A binder for this site on an HTH cro/C1-type domain-containing protein faced a problem of mixed chemistry. The target's helices offered hydrophobic side chains, which favor being covered, but among them and in the neighboring loops lay charged and amide groups, which are costly to bury without a partner. The starting design, a 94-residue minibinder, met this surface with its second and third helices.

Target sequence: MTMSQTLTAGDPERARVMTMAVMRAAEKLGLSGKDLATILGVSEPTVSRMRKNEFRLEEGSKAFELGALFVRLFRSLDAITGGDSKVAHAWLRNENRALGGRPLDQIKTITGLTHGLAYLDSRRAPL

Starting binder: GEEEVVEEIEESEEELAELEEEAAGDIDSRQFRRIMRRIIRRLARLKRFLRRRGGTLSPRVLRRLRRMLRRLQDAMAQLVDKRYERLARRRQQQ

A model of the two together, with the target as the first chain:
Amino acid sequence: MTMSQTLTAGDPERARVMTMAVMRAAEKLGLSGKDLATILGVSEPTVSRMRKNEFRLEEGSKAFELGALFVRLFRSLDAITGGDSKVAHAWLRNENRALGGRPLDQIKTITGLTHGLAYLDSRRAPL
Amino acid sequence: GEEEVVEEIEESEEELAELEEEAAGDIDSRQFRRIMRRIIRRLARLKRFLRRRGGTLSPRVLRRLRRMLRRLQDAMAQLVDKRYERLARRRQQQ
């Protein structure tokens, strides 16, 4: 049963909060605009507009879903590293044999992003 | 010369051995960050040597350099895994 009304534009606050969370995570991890654009599946001009508060990730879009996964990955890494941006930055940019390459390169595809998230959550709490 | 790269490899091997010993038990957040930052510094140094000298190193030294880089990268990944396991255990004990 398809409810077209449930796919309408979402709460503007959810778009704002997700966009802010994505941009903060990208800043903490030292991502270039190009890196972030590739991860989210959007153009570099779109990332530039996000940075200027001239574009928001709309709930229901593919970019919003990718942004949510990216923020989850950041939060997991941040918890593990104790909030140390230098450690998180280095983890992303060094070969990881379990992931088959540099995590930063791996998360540029949906498959690699979900694999990286699962890797960091492999020993997640019982909840 | 090549001797400088070999010395850096040997210093990295010695430091990694010390760091792995320090990390063998339970370590707190301060110790985790300190150990990780030392690994990161070694990675940066060896990557610089590879970038600047890699085309002129003998095959033997180049293999040693790449192997040392891989060991440091593995150590980083293992410490992150161990840190996660420690955090999970503490949550279960609460």

Every structure and every effect on binding described here was predicted by computation, not measured. Each variant carried one replacement in the binder and was compared with the current lead, the best design up to that point.

The way I see it, Met68→Ile was a non-event for predicted binding, and the starting design remained the lead. Neither side chain at this position in the binder's third helix made steady contact with the target, so exchanging one hydrophobic residue for another probably gave the interface little to respond to.

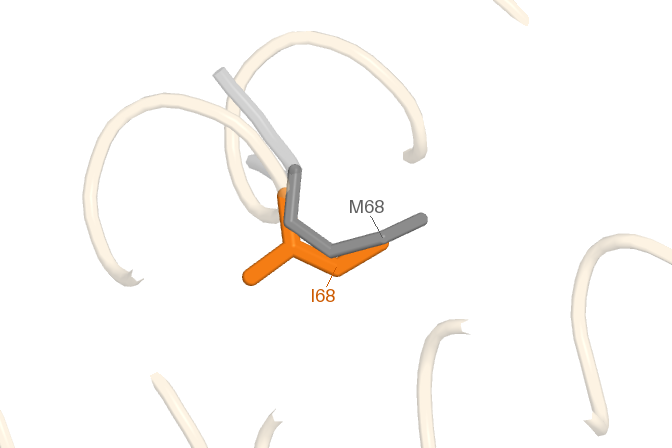
Met68→Ile, with the old side chain in gray and the new one in orange; target residues are blue in these close-ups, though none is near enough to appear here. Here and below, any dashes link polar atoms that lie close in one sampled model; the text goes by what most predictions agree on, which may be fewer bonds.

Taken alone, Arg83→Met was predicted to bind more tightly than the current lead, and the variant took its place. Both side chains, on the third helix, packed against the target's Ile80. Methionine kept a long, flexible reach without the positive charge, which plausibly made it a better neighbor for isoleucine. The binder's Asp81 also gained a salt bridge to the target's Arg123.

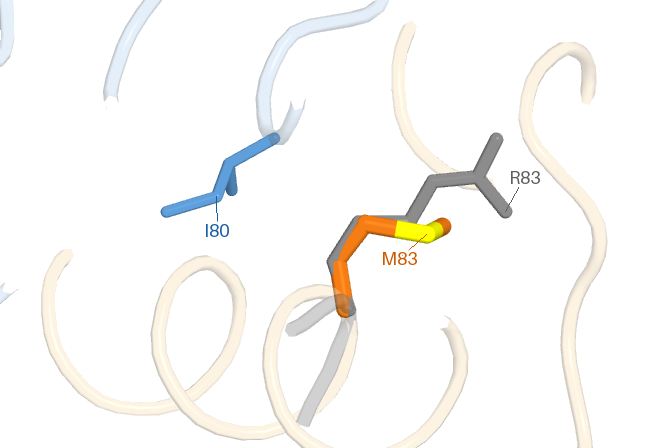
Arg83→Met beside the target's Ile80.

For Val80→Ala, the computed outcome against the current lead was strongly negative. The binder's valine, one turn before Met83, had rested on the target's Ile80 and Trp91, whereas alanine only grazed Ile80. Removing two methyl groups likely left a gap in the hydrophobic center of the interface. Valine was kept.

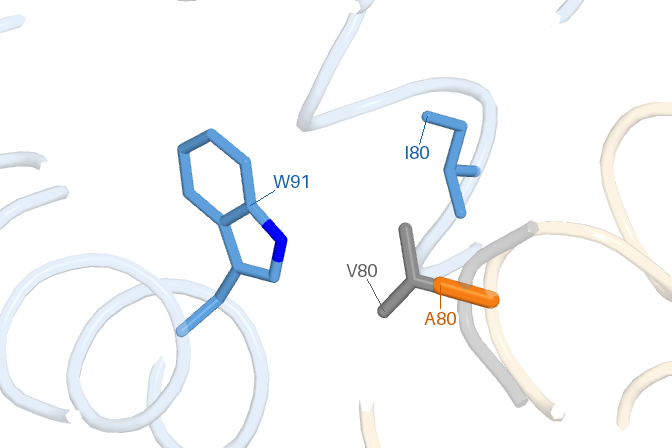
Val80→Ala with the target's Ile80 and Trp91.

I read Leu43→Gln as a large loss for predicted binding, and it was not carried forward. Leucine, on the second helix, had only brushed the target's Asn94. Glutamine formed a hydrogen bond to it, but the binder's Lys47 and Gln73 both lost theirs to the same residue, and the binder's Met76 came off the target's Ala90. A new hydrogen bond can be a poor bargain when the surrounding arrangement gives way.

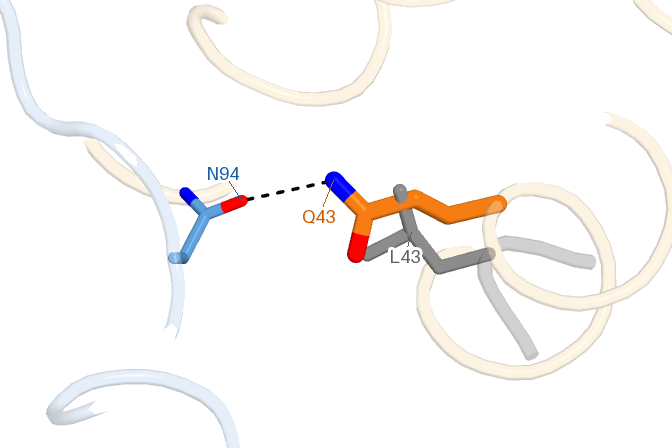
Leu43→Gln next to the target's Asn94.

On its own, the Gln73→Glu variant was expected to bind less tightly than the current lead, which stood. Glutamine, on the third helix, had hydrogen-bonded to the target's Asn94 and packed against both Asn94 and Glu95. Glutamate kept only the packing on Glu95. It has nearly the same shape but cannot donate a hydrogen bond, and it put a negative charge beside an acidic target residue. Either could explain the decline, which new packing by the binder's Phe32 and Arg37 did not offset.

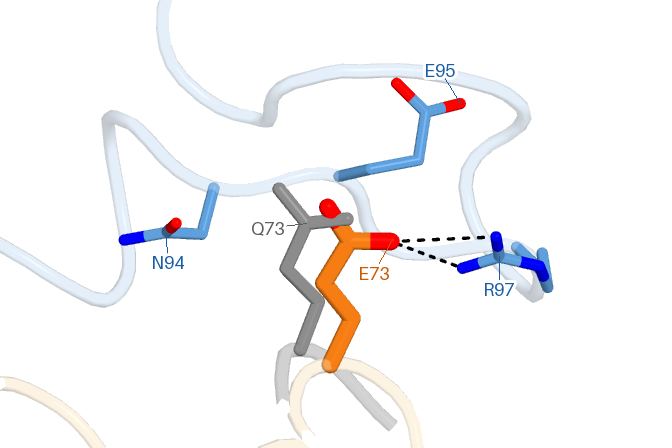
Gln73→Glu with the target's Asn94, Glu95 and Arg97.

The computed comparison of Ala77→Tyr with the current lead came out negative, so alanine stayed. This small third-helix residue had lightly touched the target's Asn96 and Tyr119. Tyrosine hydrogen-bonded to the backbone of the target's Trp91 and Asn94, and packed against those residues as well as Glu95, Asn96 and Pro103. Meanwhile, the hydrogen bond from the binder's Gln73 moved from the target's Asn94 to the backbone of Glu95. Despite its many contacts, the ring may have been too large to fit without shifting its neighbors.

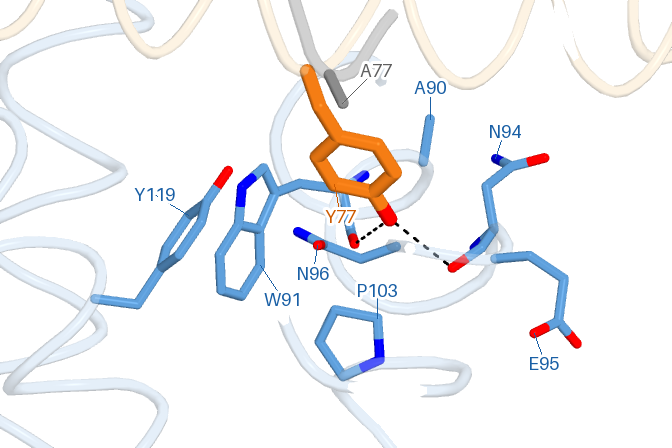
Ala77→Tyr among target residues including Trp91, Asn94, Glu95, Asn96, Pro103 and Tyr119.

As I see it, Arg70→Trp was a heavy loss for modelled binding, and it was dropped. The binder's arginine, on the third helix, had sat near the target's Arg97, an apparently unfavorable pairing of like charges. Tryptophan removed that pairing and packed on the target's Glu95, but the binder's Gln73 again traded its bond to Asn94 for one to the Glu95 backbone. A bulky ring seemed to suit this polar loop poorly, and the arginine's charge may have been useful near Glu95.

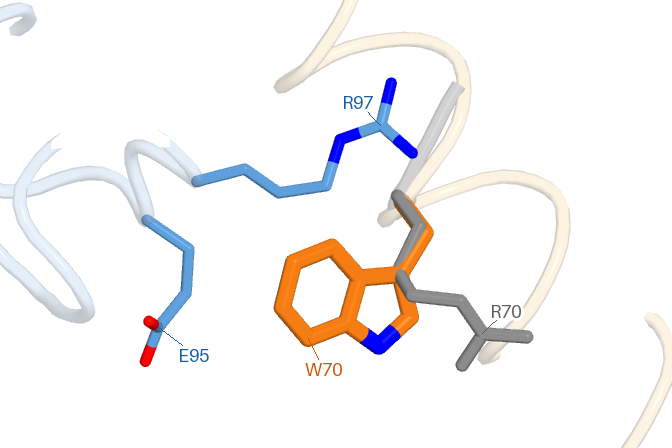
Arg70→Trp with the target's Glu95 and Arg97.

Considered by itself, Leu43→His was predicted to bind far less tightly than the current lead, and leucine was retained. Where leucine had made glancing contact with the target's Asn94, histidine introduced a polar ring. The complex could not be modelled with confidence, so no particular contact could be blamed.

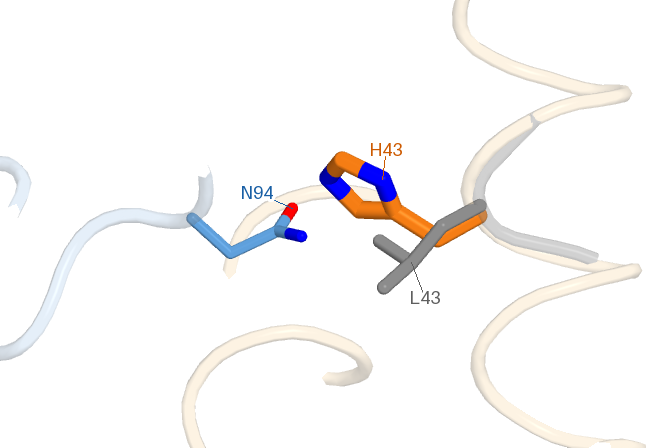
Leu43→His near the target's Asn94, with the variant laid onto the earlier design's pose.

Set against the current lead, Leu43→Asn gave a sharply negative computed outcome and was also discarded. Again no reliable binding arrangement emerged. Asparagine is close to leucine in size, so bulk alone was an unlikely cause. Glutamine, histidine and asparagine are all polar, which suggested that the binder needed a hydrophobic residue here, perhaps to hold its own helices in register.

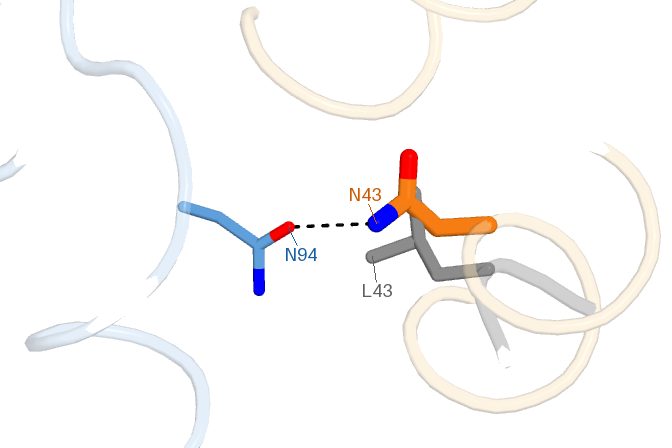
Leu43→Asn beside the target's Asn94.

To my eye, Arg37→His was a gain for predicted binding, and this variant became the current lead. Arginine, on the second helix, had formed a salt bridge with the target's Asp84, though in the starting design it also lay near the target's positively charged Lys86. Histidine hydrogen-bonded to Asp84 and packed against both residues. The binder's Ile40 gained packing on Lys86 too, while its Asp81 lost the bridge to the target's Arg123. A shorter, largely neutral side chain could plausibly satisfy the aspartate without repelling the lysine.

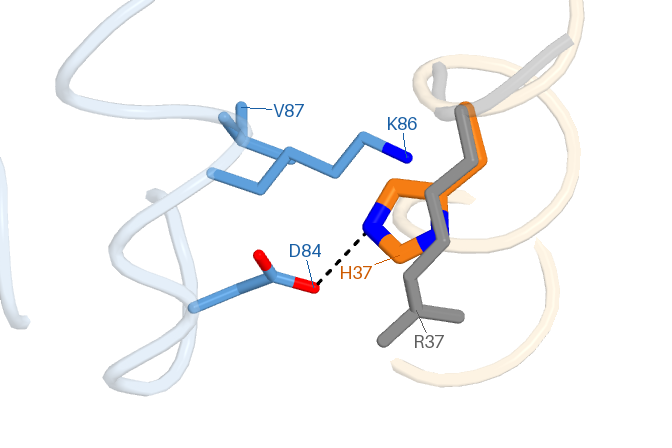
Arg37→His with the target's Asp84, Lys86 and Val87.

Taken alone, the Ala77→Val variant was expected to bind much less tightly than the current lead, and it went no further. Valine turned alanine's light touch on the target's Asn96 into packing, while the binder's His37 lost its packing on the target's Asp84. These small changes did not account for so large a drop. Since tyrosine had also fared worse, the position probably had little spare room, and valine's branched side chain is also less comfortable in a helix than alanine's.

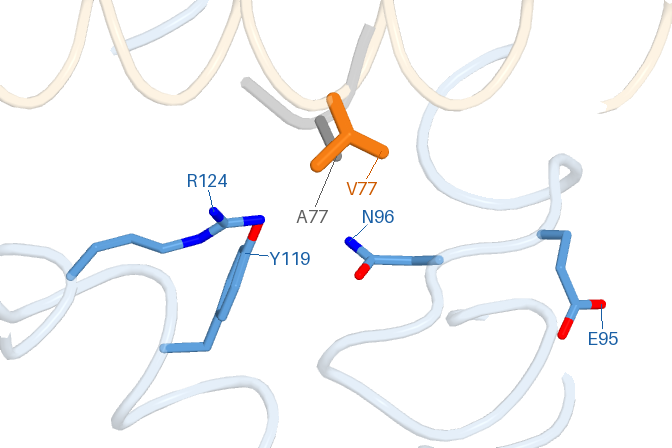
Ala77→Val with the target's Glu95, Asn96, Tyr119 and Arg124.

The computed outcome for Met76→Leu was flat, leaving the current lead in place. Both side chains, on the third helix, packed against the target's Ala90 and Asn94. Elsewhere, the binder's Lys47 and Met83 gained contacts while its Phe32 and Ile40 lost some. Leucine apparently supplied much the same hydrophobic cover as methionine.

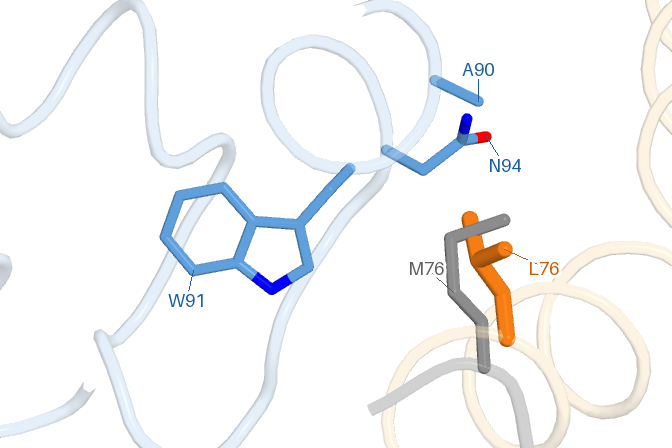
Met76→Leu with the target's Ala90, Trp91 and Asn94.

The way I read it, Tyr84→Ala was a gain for modelled binding, and the variant became the current lead. The binder's tyrosine, on the third helix, had packed against the target's Ile80, Leu120, Asp121 and Ser122. Alanine still reached Ile80 and Leu120, and its backbone hydrogen-bonded to Ser122. The binder's Leu87 gained packing on the target's Ala79, although its His37 lost packing on Lys86 and its Val80 on Ile80. Removing the ring may have let this end of the helix settle closer to the target.

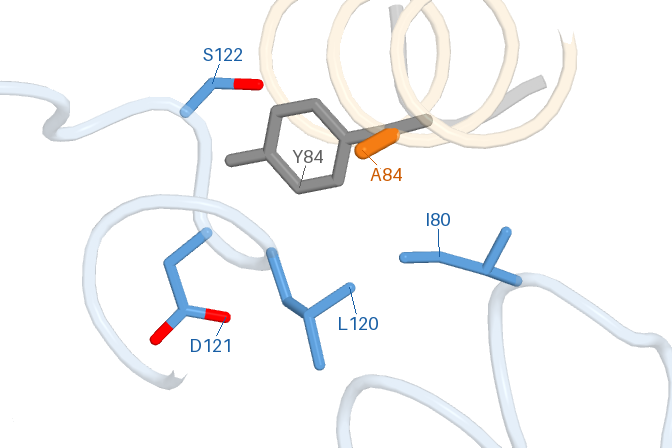
Tyr84→Ala with the target's Ile80, Leu120, Asp121 and Ser122.

By itself, Arg42→His was predicted to bind about as tightly as the current lead, and it was not adopted. Neither residue at this second-helix position held a steady contact with the target. The binder's Asp81 lost a salt bridge it had by then formed with the target's Arg124, and the binder's Arg91 came near the target's Arg123, without a clear net effect.

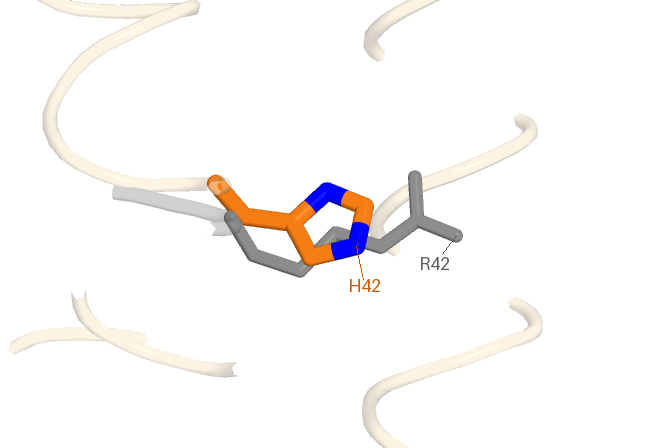
Arg42→His, with no target residue near enough to be drawn.

Computed against the current lead, Met76→Phe came out level, so methionine stayed. Phenylalanine kept the contact with the target's Ala90 and exchanged Asn94 for the more hydrophobic Val87 and Trp91. Other contacts shifted both ways: the binder's Asp81, for example, gained a hydrogen bond to the target's Tyr119 but lost its bridge to Arg124. Together with the leucine variant, this suggested a position tolerant of different hydrophobic shapes.

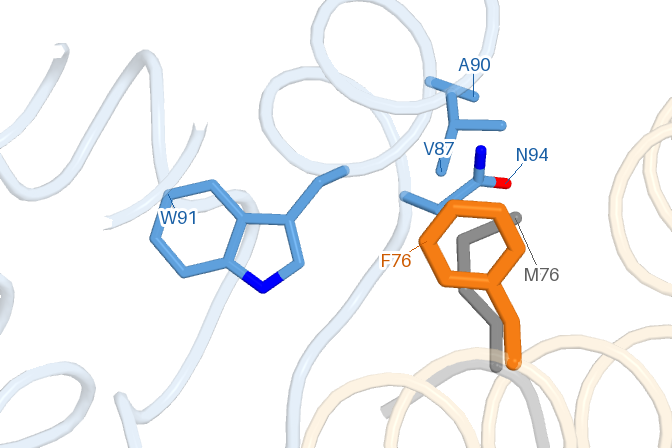
Met76→Phe with the target's Val87, Ala90, Trp91 and Asn94.

In my view, Leu62→Met was a non-event for predicted binding, and the current lead was unchanged. Neither side chain at this third-helix position engaged the target steadily. The binder's His37 regained packing on the target's Lys86, with no evident benefit.

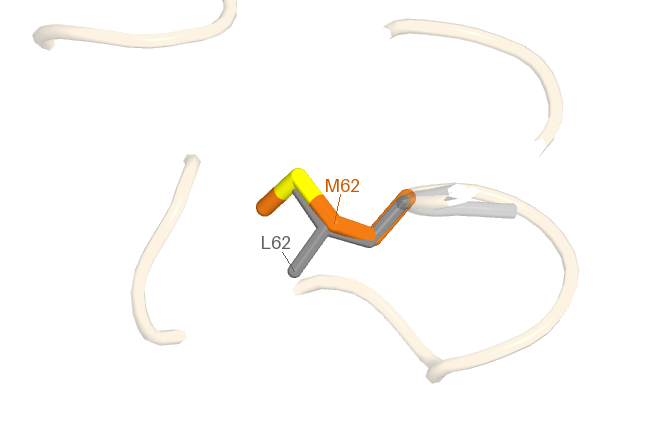
Leu62→Met, with no target residue within drawing range.

The best design overall carried Arg37→His, Arg83→Met and Tyr84→Ala. It was predicted to bind far better than the starting design, and its interface was modelled with confidence.

Final binder: GEEEVVEEIEESEEELAELEEEAAGDIDSRQFRRIMHRIIRRLARLKRFLRRRGGTLSPRVLRRLRRMLRRLQDAMAQLVDKMAERLARRRQQQ

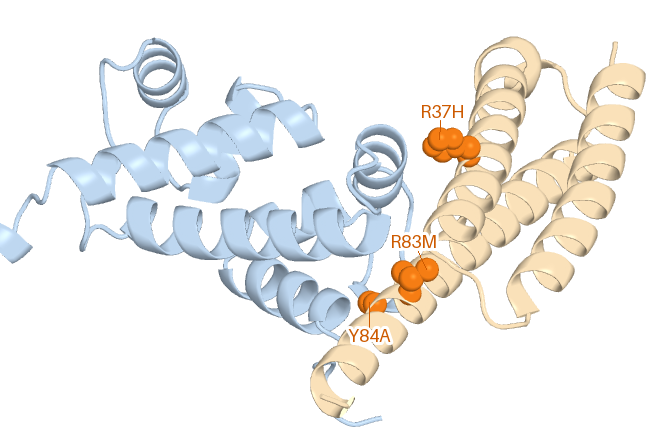
The whole final complex, with the target in pale blue, the binder in pale orange and the side chains that differ from the start as orange spheres.

The predictions favored a binder that covered the target's Ile80, Val87, Ala90 and Trp91 with well-fitted hydrophobic side chains. On the binder, that meant valine rather than alanine at 80, methionine rather than arginine at 83, and methionine, leucine or phenylalanine at 76. The binder's Phe32, Met36, Ile40 and Leu87 completed the cover, though they were never varied. Alanine was preferred at binder positions 77 and 84, and leucine at 43 despite its scant contact with the target.

Around that center, the predictions favored histidine at binder position 37, facing the target's Asp84 and Lys86, and glutamine at 73, sharing the target's Asn94 with the binder's Lys47. The binder's Asp74 and Asp81, also unvaried, paired with the target's Arg97 and Arg124. The changes to avoid were polar residues at binder position 43, added bulk at 77, glutamate at 73 and tryptophan at 70. Every variant seen to lose the hydrogen bond between the binder's Gln73 and the target's Asn94 was predicted to bind less well, even when it gained other contacts.